The surface this antibody covers has a small hydrophobic patch of phenylalanine, leucine and valine, a strand that presents an arginine beside a tyrosine, and loops rich in acidic side chains. It belongs to a fervidolysin-like N-terminal prodomain domain-containing protein from Haladaptatus.

The target sequence: MANHGKGDSGRDTVEVNVGYDGTDGKNAAMDAAVEVVREFESLDVVTIRISREDWAELDDHPEIRYVEENGKTGA

The starting antibody Fv: VH: QVQLVQSGAEVKKPGASVKVSCKASGYNFEESEMNWVRQAPGQGLEWMGWIIVLIEAINYAQKVQGRVTMTADTSTSTAYMDLRSLRSDDTAVYYCARMIPGSNSEGMDVWGQGTTVTVSS VL: DIVMTQTPLSLSVTPGQPASISCKSSQSLYIKDNNYRLYWYLQKPGQPPQLLIYKNSNRFSGVPDRFSGSGSGTDFTLKISRVEAEDVGIYYCMQSKKLPYTFGQGTKVEIK

A model of the two together, with the target as the first chain:
């Protein structure tokens, strides 16, 4: 069965660097991730792919310091 | 003994560029934020941006985006801030400041001595 | 951007007297467990800023115990229990909760 992925599945995701606070912040980032690209525990940063819908919600999370698009300006 | 040593004072004309260096020692250069903060004469502190070498991430303050480039040389543990198209209101002391990110962070705990940049015709 | 507002902007203190500086943020700086991404710096004349207080209430190494930070949510206070001559300079609060990092306007402390 062809699913609703005909044409635009995955095009709504972006790679971001997520600066988090503590274990709760890390878990929030991991839970939001479509894909975990890389973890930098010494910096409390994780690089993930995330939908743009989930980006705004994650960025508002009290234990997330920033969500920054990796290498992109969004133009 | 963590230390940040900056390059010397600069006098520039409007429209020129300046590149300030910040040599780090005594800690893991790649695993921290290198922040740039400036202070115009008689004014407060203004954050300009940071670079984190390990994750290849850079963030610029909106006010200077498009005119600033922050880079690092890991072989010499030296951060650079290049500010282009200088204007008289870019006259300031420019500081580098290290911040270890994460839950154990103590903020910008080590500062360079500052680099005075004067932009005058 | 999170706006940091300090009051007063200038303070003249007799040696040995207390001083109190207010910093208000436009958004909560709360993390958890009574921790806040709020820092206090002192810039002595002719020197770079130096860290005094991190995460609202923790004294940085080597900082005298006459300095204390308190507050919650959006309202923070730095207190100096007895001002000494070496405490002269400009005090800044700073937040690292969200990018861009922002500083208060500064409070100049002088001895009268």
């Amino acid at each position: 069965m062809a699913n609703h992925g005909k044409g635009d599945s995955g095009r709504d995701t972006v790679e971001v660097n997520v600066g988090y606070d503590g274990t709760d912040g890390k878990n929030a980032a991991m839970d939001a991730a479509v894909e975990v690209v890389r973890e930098f525990e010494s910096l409390d940063v994780v690089t993930i792919r995330i939908s743009r819908e989930d980006w705004a919600e994650l960025d508002d999370h009290p234990e997330i310091r920033y969500v920054e698009e990796n290498g992109k300006t969004g133009a | 003994q963590v230390q940040l040593v900056q390059s010397g004072a600069e006098v520039k004309k409007p429209g020129a560029s300046v590149k300030v260096s910040c040599k780090a020692s005594g800690y893991n250069f790649e695993e921290s934020e290198m922040n740039w903060v400036r202070q115009a004469p008689g004014q407060g502190l203004e954050w300009m941006g940071w670079i984190i070498v390990l994750i290849e991430a850079i963030n610029y303050a909106q006010k200077v985006q498009g005119r600033v480039t922050m880079t690092a040389d890991t072989s010499t543990s030296t951060a650079y801030m290049d500010l282009r198209s200088l204007r008289s209101d870019d006259t300031a002391v420019y500081y580098c400041a290290r911040m270890i990110p994460g839950s154990n962070s103590e903020g910008m705990d080590v500062w360079g001595q500052g680099t005075t940049v004067t932009v005058s015709s | 951007d999170i706006v940091m507002t300090q009051t007063p902007l200038s303070l003249s203190v007799t040696p040995g007297q207390p001083a109190s500086i207010s910093c208000k943020s436009s958004q909560s700086l709360y993390i958890k467990d009574n921790n806040y991404r709020l820092y206090w710096y002192l810039q002595k004349p002719g020197q770079p800023p130096q860290l005094l207080i991190y995460k609202n209430s923790n004294r940085f190494s080597g900082v005298p115990d006459r300095f204390s930070g308190s507050g919650s949510g959006t309202d923070f206070t730095l207190k100096i229990s007895r001002v000494e001559a070496e405490d002269v300079g400009i005090y800044y609060c700073m937040q690292s909760k969200k990018l861009p990092y922002t500083f208060g306007q500064g409070t100049k402390v002088e001895i009268k």

All structures and binding outcomes here were computed predictions, and none was measured. Numbering runs sequentially along each chain and follows no antibody scheme. Binder residues carry a VH or VL label, and residues without one belong to the target.

In the starting model, VH covered the hydrophobic patch at Phe40, Leu43 and Val45, VL faced the loops around Asp21 and Pro62, and both chains met Arg65 and Tyr66. A script chose the replacements, and each candidate was built on the current lead and compared with it.

With VH P101S/VL S96D, predicted affinity rose sharply over the starting design. VH Pro101 had rested against Leu43, and the serine kept that contact while adding a hydrogen bond to the Leu43 backbone. Proline has neither an amide hydrogen nor a hydroxyl to offer such a bond. VL Asp96 retained the backbone hydrogen bond that serine had made to Arg65 and added a salt bridge to it. Either new interaction could have driven the gain, and both replacements were carried forward in the new lead.

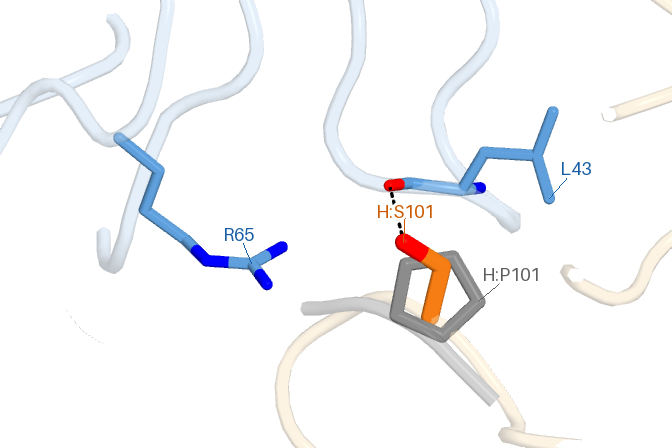
VH P101S beside Leu43 and Arg65, with the old side chain in gray, the new one in orange and target residues in blue. Here and below, any dashes link polar atoms that lie close in one sampled model; a bond that most other predictions lack is treated as absent in the text.

For the VH E33D/I58V candidate, the computed strength of binding shrank. VH Glu33 only grazed Arg65 in the current lead, and the shorter aspartate made no steady contact. VH Val58 settled against Thr73, which isoleucine had merely brushed. Although VL Lys32 gained a salt bridge to Glu63, the hydrogen bond from VH Ser101 to Leu43 disappeared, as did the contact between VH Ile55 and Val45. These indirect losses may have outweighed the gains, and the lead stayed as it was.

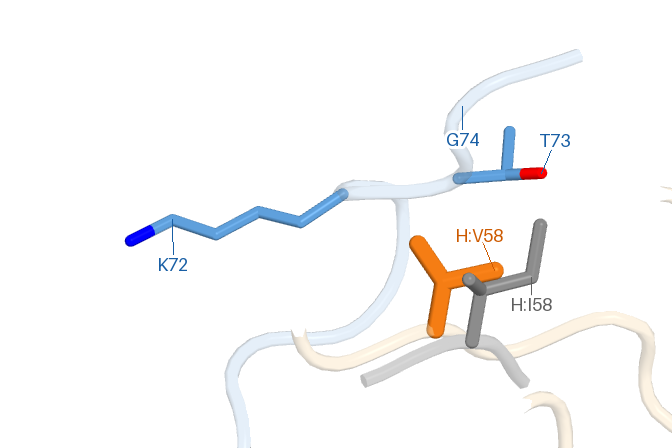
VH I58V near target Lys72, Thr73 and Gly74.

The modelled consequence of VH A57L/VL K32R was a gain in complex formation. VH Ala57 had scarcely reached Asn17, whereas leucine lay across Asn17, Tyr66 and Glu68, apparently filling unused space. At VL position 32, lysine's salt bridge to Asp24 gave way to arginine's bridges to Asp21 and Glu63. The arginine also leaned on Asp21 and hydrogen bonded to its backbone, as suits a broad guanidinium group that can engage several oxygens at once. The credit could not be divided between the replacements, and this candidate became the current lead.

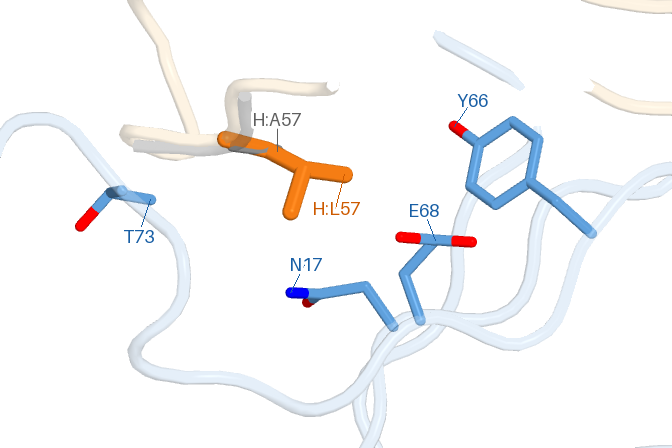
VH A57L with target Asn17, Tyr66, Glu68 and Thr73.

With VH I58L/VL R32L, the antibody ranked far below the current lead in predicted binding. Neither side chain at VH position 58 held a steady contact. VL Leu32 lay against Asp24 and Glu63 but could not reproduce the arginine's salt bridges or hydrogen bond, and VL Lys98 also lost its bridge to Asp59. A nonpolar group in place of a positive charge among acidic residues seemed the likelier cause. The pair was dropped.

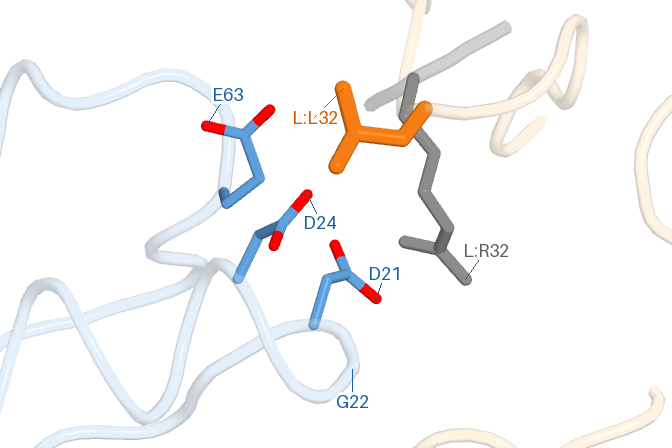
VL R32L among target Asp21, Gly22, Asp24 and Glu63.

VH S103F/VL L99F was predicted to disfavor complex formation. VH Phe103 kept the backbone hydrogen bond to Asp44 and spread over Asp21 and Gly22, but gave up the bond made by the serine hydroxyl. VL Phe99 touched Tyr66 and Glu68, as leucine had. Elsewhere, VL Arg32 lost its salt bridge and hydrogen bond to Asp21, suggesting that the added bulk disturbed polar contacts. Neither ring was kept.

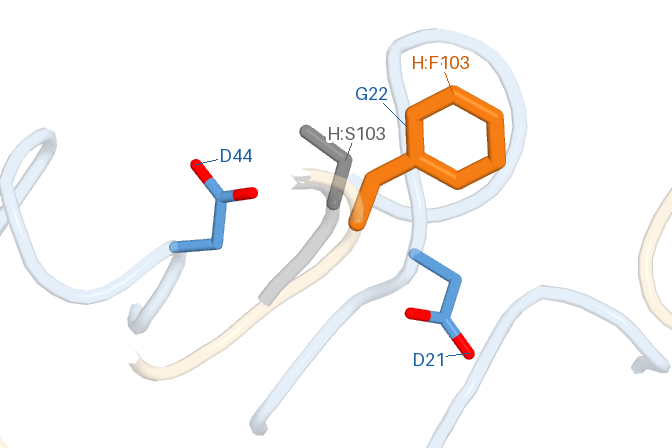
VH S103F next to target Asp21, Gly22 and Asp44.

According to the model, VH E56D/I58T likely had no effect on binding. VH position 56 made no steady contact with either acid in place, and VH Thr58 only skimmed Thr73 where isoleucine had held nothing. Both positions appeared too peripheral for these changes to matter, and the lead was retained.

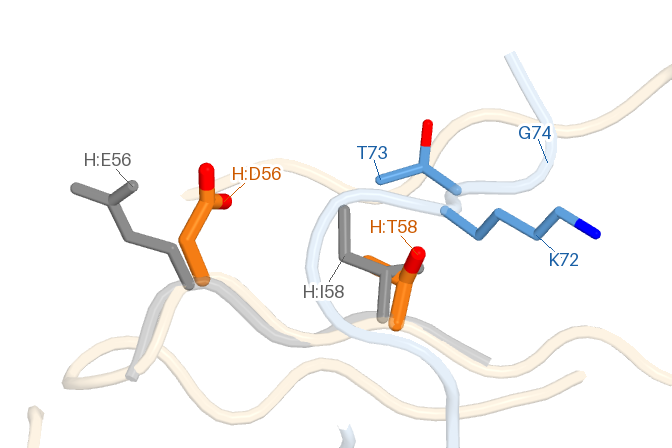
VH E56D/I58T near target Lys72, Thr73 and Gly74.

Predicted affinity decreased after VH I52A/I55L. Both isoleucines had pressed against Leu43. VH Ala52 no longer reached the target, and VH Leu55, branched differently from isoleucine, held Phe40 and Val45 but let go of Leu43. Across the interface, VL Asp96 lost its bonds to Arg65. Thinner cover over the hydrophobic patch plausibly loosened the wider fit, and the candidate was set aside.

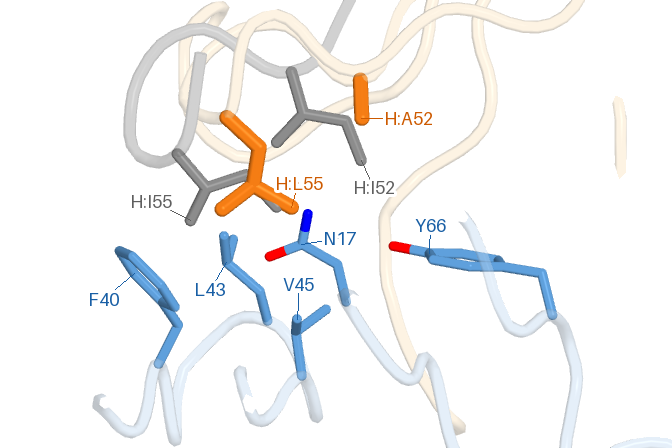
VH I52A/I55L with target Asn17, Phe40, Leu43, Val45 and Tyr66.

For VH S32L/VL I31Y, the expected strength of binding fell steeply. VH Ser32 had lightly touched Leu43, and leucine there made no steady contact, while VL Tyr31 sat against Asp21 as isoleucine had. The whole antibody shifted on the target, however, breaking the links of VH Glu31 to Ser42, VH Glu33 to Arg65 and VH Leu54 to Phe40. One or both larger side chains may have been hard to accommodate in the original pose, and neither was adopted.

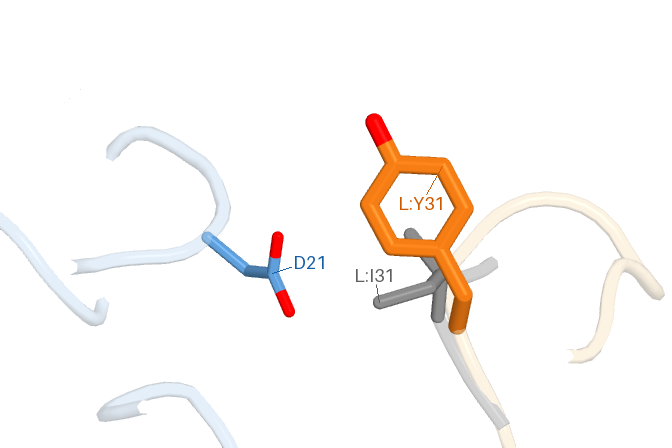
VL I31Y beside target Asp21, with the old binder laid onto the new pose.

VH I58K/N59K made no appreciable difference to modelled complex formation. VH Lys58 was as disengaged as the isoleucine before it. VH Asn59 had hydrogen bonded to Glu68, and lysine instead lay along that glutamate and formed a salt bridge. Charged groups pay a price for leaving water, which may explain why the exchange brought no net benefit. The lead did not change.

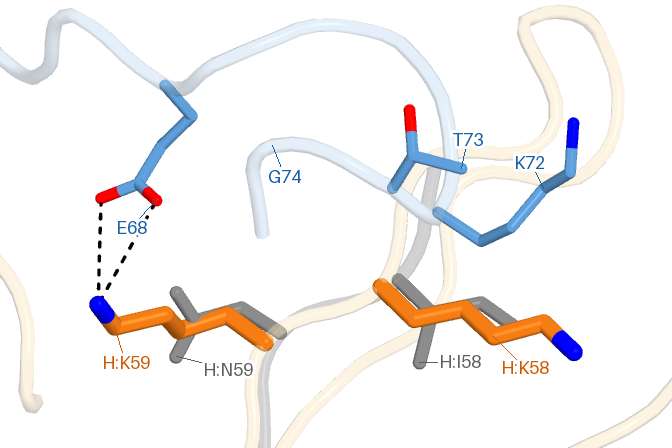
VH I58K/N59K near target Glu68, Lys72, Thr73 and Gly74.

VH L54D/L57N placed the antibody below the current lead as a predicted binder. VH Leu54 had covered Phe40 and Leu43, and VH Leu57 had spanned Asn17, Tyr66 and Glu68. Their polar successors made only glancing contacts. Aspartate and asparagine resemble leucine in shape, so the loss suggested that at least one of these sites depended on nonpolar surface. Both leucines stayed.

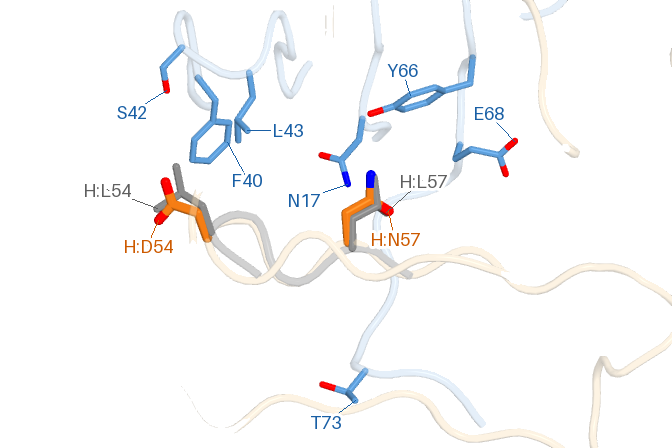
VH L54D/L57N with target Asn17, Phe40, Leu43, Tyr66 and Glu68.

VH S101T/VL R32G was expected to work against complex formation. VH Thr101 still carried a hydroxyl and preserved both the packing and the hydrogen bond at Leu43. VL Gly32, with no side chain, lost the arginine's entire hold on Asp21 and Glu63, and the salt bridge from VL Lys55 to Asp21 went too. That pointed to the glycine, though a cost from threonine could not be excluded. Neither was carried forward.

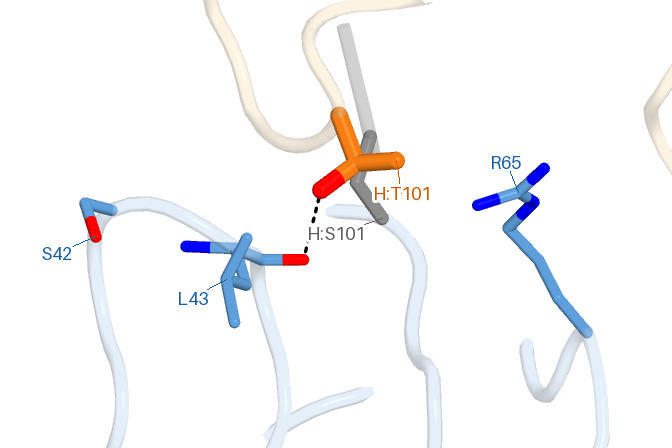
VH S101T beside target Ser42, Leu43 and Arg65.

The model indicated that VH S101V/VL D96S likely diminished binding by a wide margin. Valine still touched Leu43 but had no hydroxyl for its backbone. VL Ser96 was left in faint contact with Arg65, without the aspartate's salt bridge or backbone hydrogen bond, and VH Ser103 also lost a hydrogen bond to Asp44. This discarded candidate mirrored the first one, reinforcing the joint value of the polar contacts at these positions without separating them.

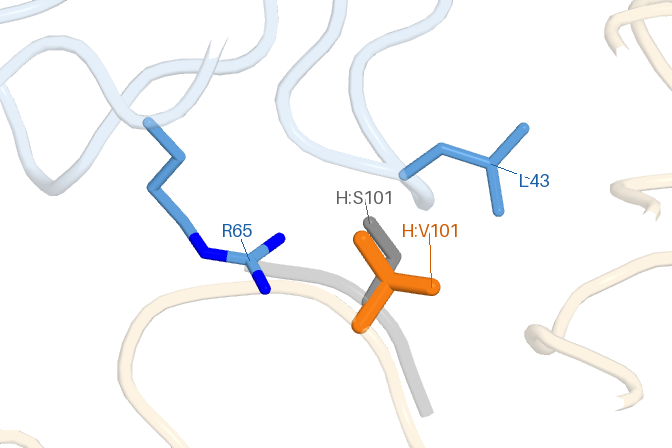
VH S101V next to target Leu43 and Arg65.

Computed affinity dropped heavily following VH I55A/G102W. VH Ile55 had spanned Phe40, Leu43 and Val45, while alanine reached only Phe40. VH Gly102 had lain close to the target with only light contact, and tryptophan there pressed against Tyr20, Asp21 and Arg65. Its neighbor VH Ser101 came away from Leu43, and VL Arg37 lost its bridge to Asp21. The ring may have displaced the loop while the alanine uncovered the hydrophobic patch. The lead stood.

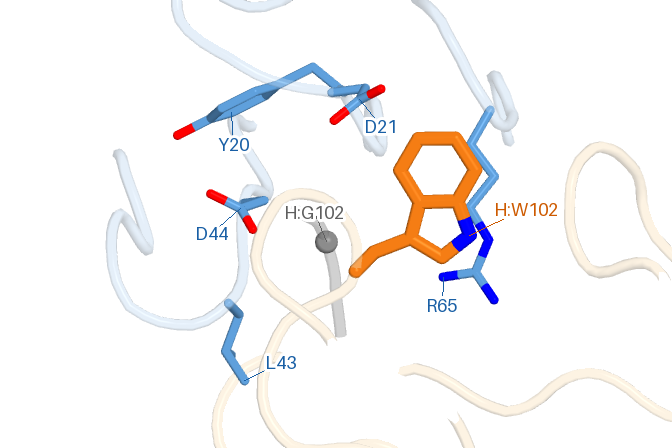
VH G102W among target Tyr20, Asp21, Leu43, Asp44 and Arg65.

For VH E56D/I58A, the predicted strength of binding held steady. VH Asp56 just brushed Ala75, where glutamate had made no steady contact, and trimming VH Ile58 to alanine removed no lasting interaction. This again suggested a tolerant rim of the interface, and the current lead was kept.

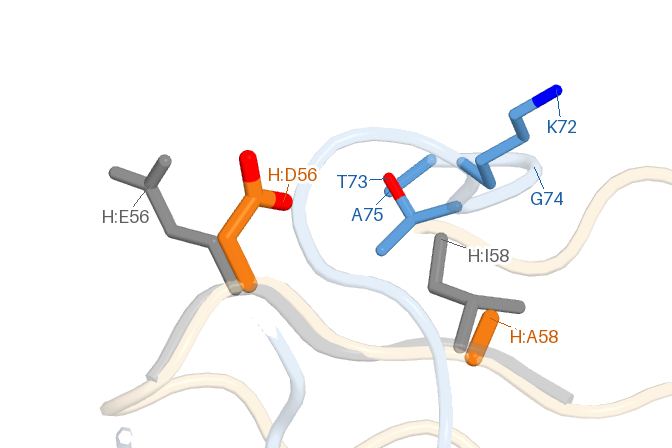
VH E56D/I58A near target Lys72, Thr73, Gly74 and Ala75.

The computed result of VH L54Y/VL L99Y was a loss in complex formation. VH Tyr54 met Phe40 and Leu43 just as leucine had, so its contacts offered no explanation. VL Tyr99 kept Tyr66 but lost Glu68, and nearby backbone hydrogen bonds broke between VL Asp96 and Arg65 and between VL Lys98 and Ile64. As with phenylalanine earlier, a ring at VL position 99 may have fitted less well than leucine, though neither was tried alone. The pair was not kept.

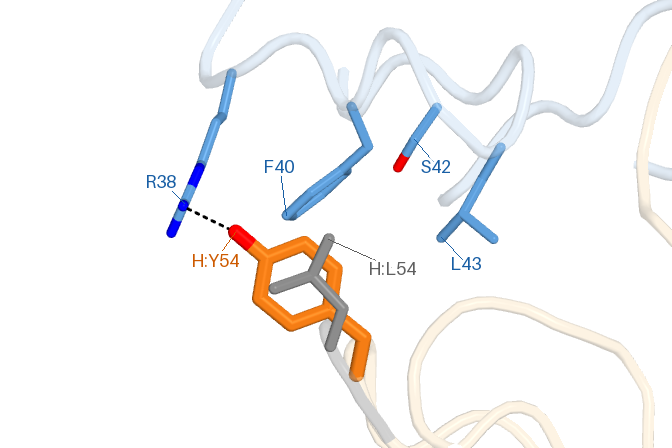
VH L54Y with target Arg38, Phe40, Ser42 and Leu43.

With VL R32S/D96A, the antibody fell behind the current lead in modelled binding. VL Ser32 touched and hydrogen bonded to Glu63 but lacked the arginine's salt bridges and its reach to Asp21. VL Ala96 lost the aspartate's hold on Arg65, and the bridge from VH Glu33 to that arginine also vanished. Each replacement removed a charge complementary to the target, a plausible reason for the decline, and both were dropped.

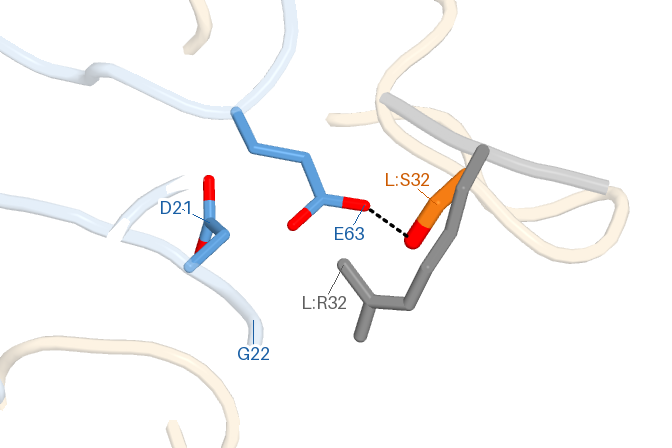
VL R32S beside target Asp21, Gly22 and Glu63.

VH S101P/VL R32S was predicted to make complex formation less favorable. The restored proline rested on Leu43 without hydrogen bonding to its backbone, and VL Ser32 only grazed Asp24 and Glu63 in place of the arginine's salt bridges. VL Lys55 and VL Lys98 also lost their bridges to Asp21 and Asp59, respectively. Either replacement could have contributed, and the lead remained in place.

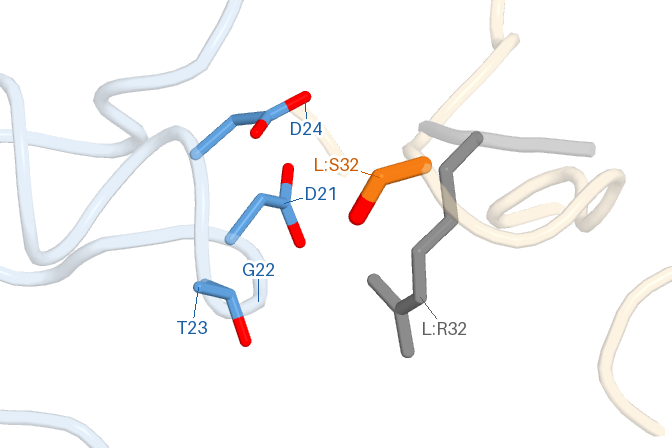
VL R32S near target Asp21, Gly22, Thr23 and Asp24, with the old binder laid onto the new pose.

The best design overall was the third candidate, carrying VH A57L/P101S and VL K32R/S96D. It was predicted to bind far better than the starting antibody, and its interface was modelled with confidence.

Its sequence: VH: QVQLVQSGAEVKKPGASVKVSCKASGYNFEESEMNWVRQAPGQGLEWMGWIIVLIELINYAQKVQGRVTMTADTSTSTAYMDLRSLRSDDTAVYYCARMISGSNSEGMDVWGQGTTVTVSS VL: DIVMTQTPLSLSVTPGQPASISCKSSQSLYIRDNNYRLYWYLQKPGQPPQLLIYKNSNRFSGVPDRFSGSGSGTDFTLKISRVEAEDVGIYYCMQDKKLPYTFGQGTKVEIK

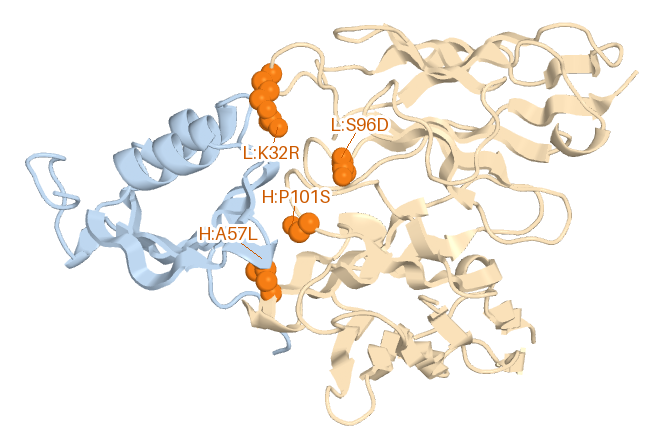
The whole final complex, with the target in pale blue, the binder in pale orange and the side chains that differ from the start as orange spheres.

Against this target, the predictions favored aliphatic side chains over the hydrophobic patch, with VH Ile52, VH Leu54 and VH Ile55 together covering Phe40, Leu43 and Val45. They also favored leucines at VH 57 and VL 99 against Tyr66 and Glu68. In the third VH binding loop, the preference was for small residues: serines at VH 101 and VH 103 to hydrogen bond with the Leu43 backbone and Asp44, with glycine between them. The best models matched the target's charges as well, setting VL Arg32 against Asp21 and Glu63, and VL Asp96 and VH Glu33 against Arg65.

Because replacements always came in pairs, these single-position preferences remain inferences. Candidates fared worse in the models when they removed those charges, made the hydrophobic contacts smaller or polar, or brought aromatic rings into the contact loops. VH positions 56 and 58 appeared to tolerate variety with little to gain, and either asparagine or lysine served at VH 59. The predictions favored side chains that added a contact while leaving the network around Leu43, Arg65 and Asp21 intact.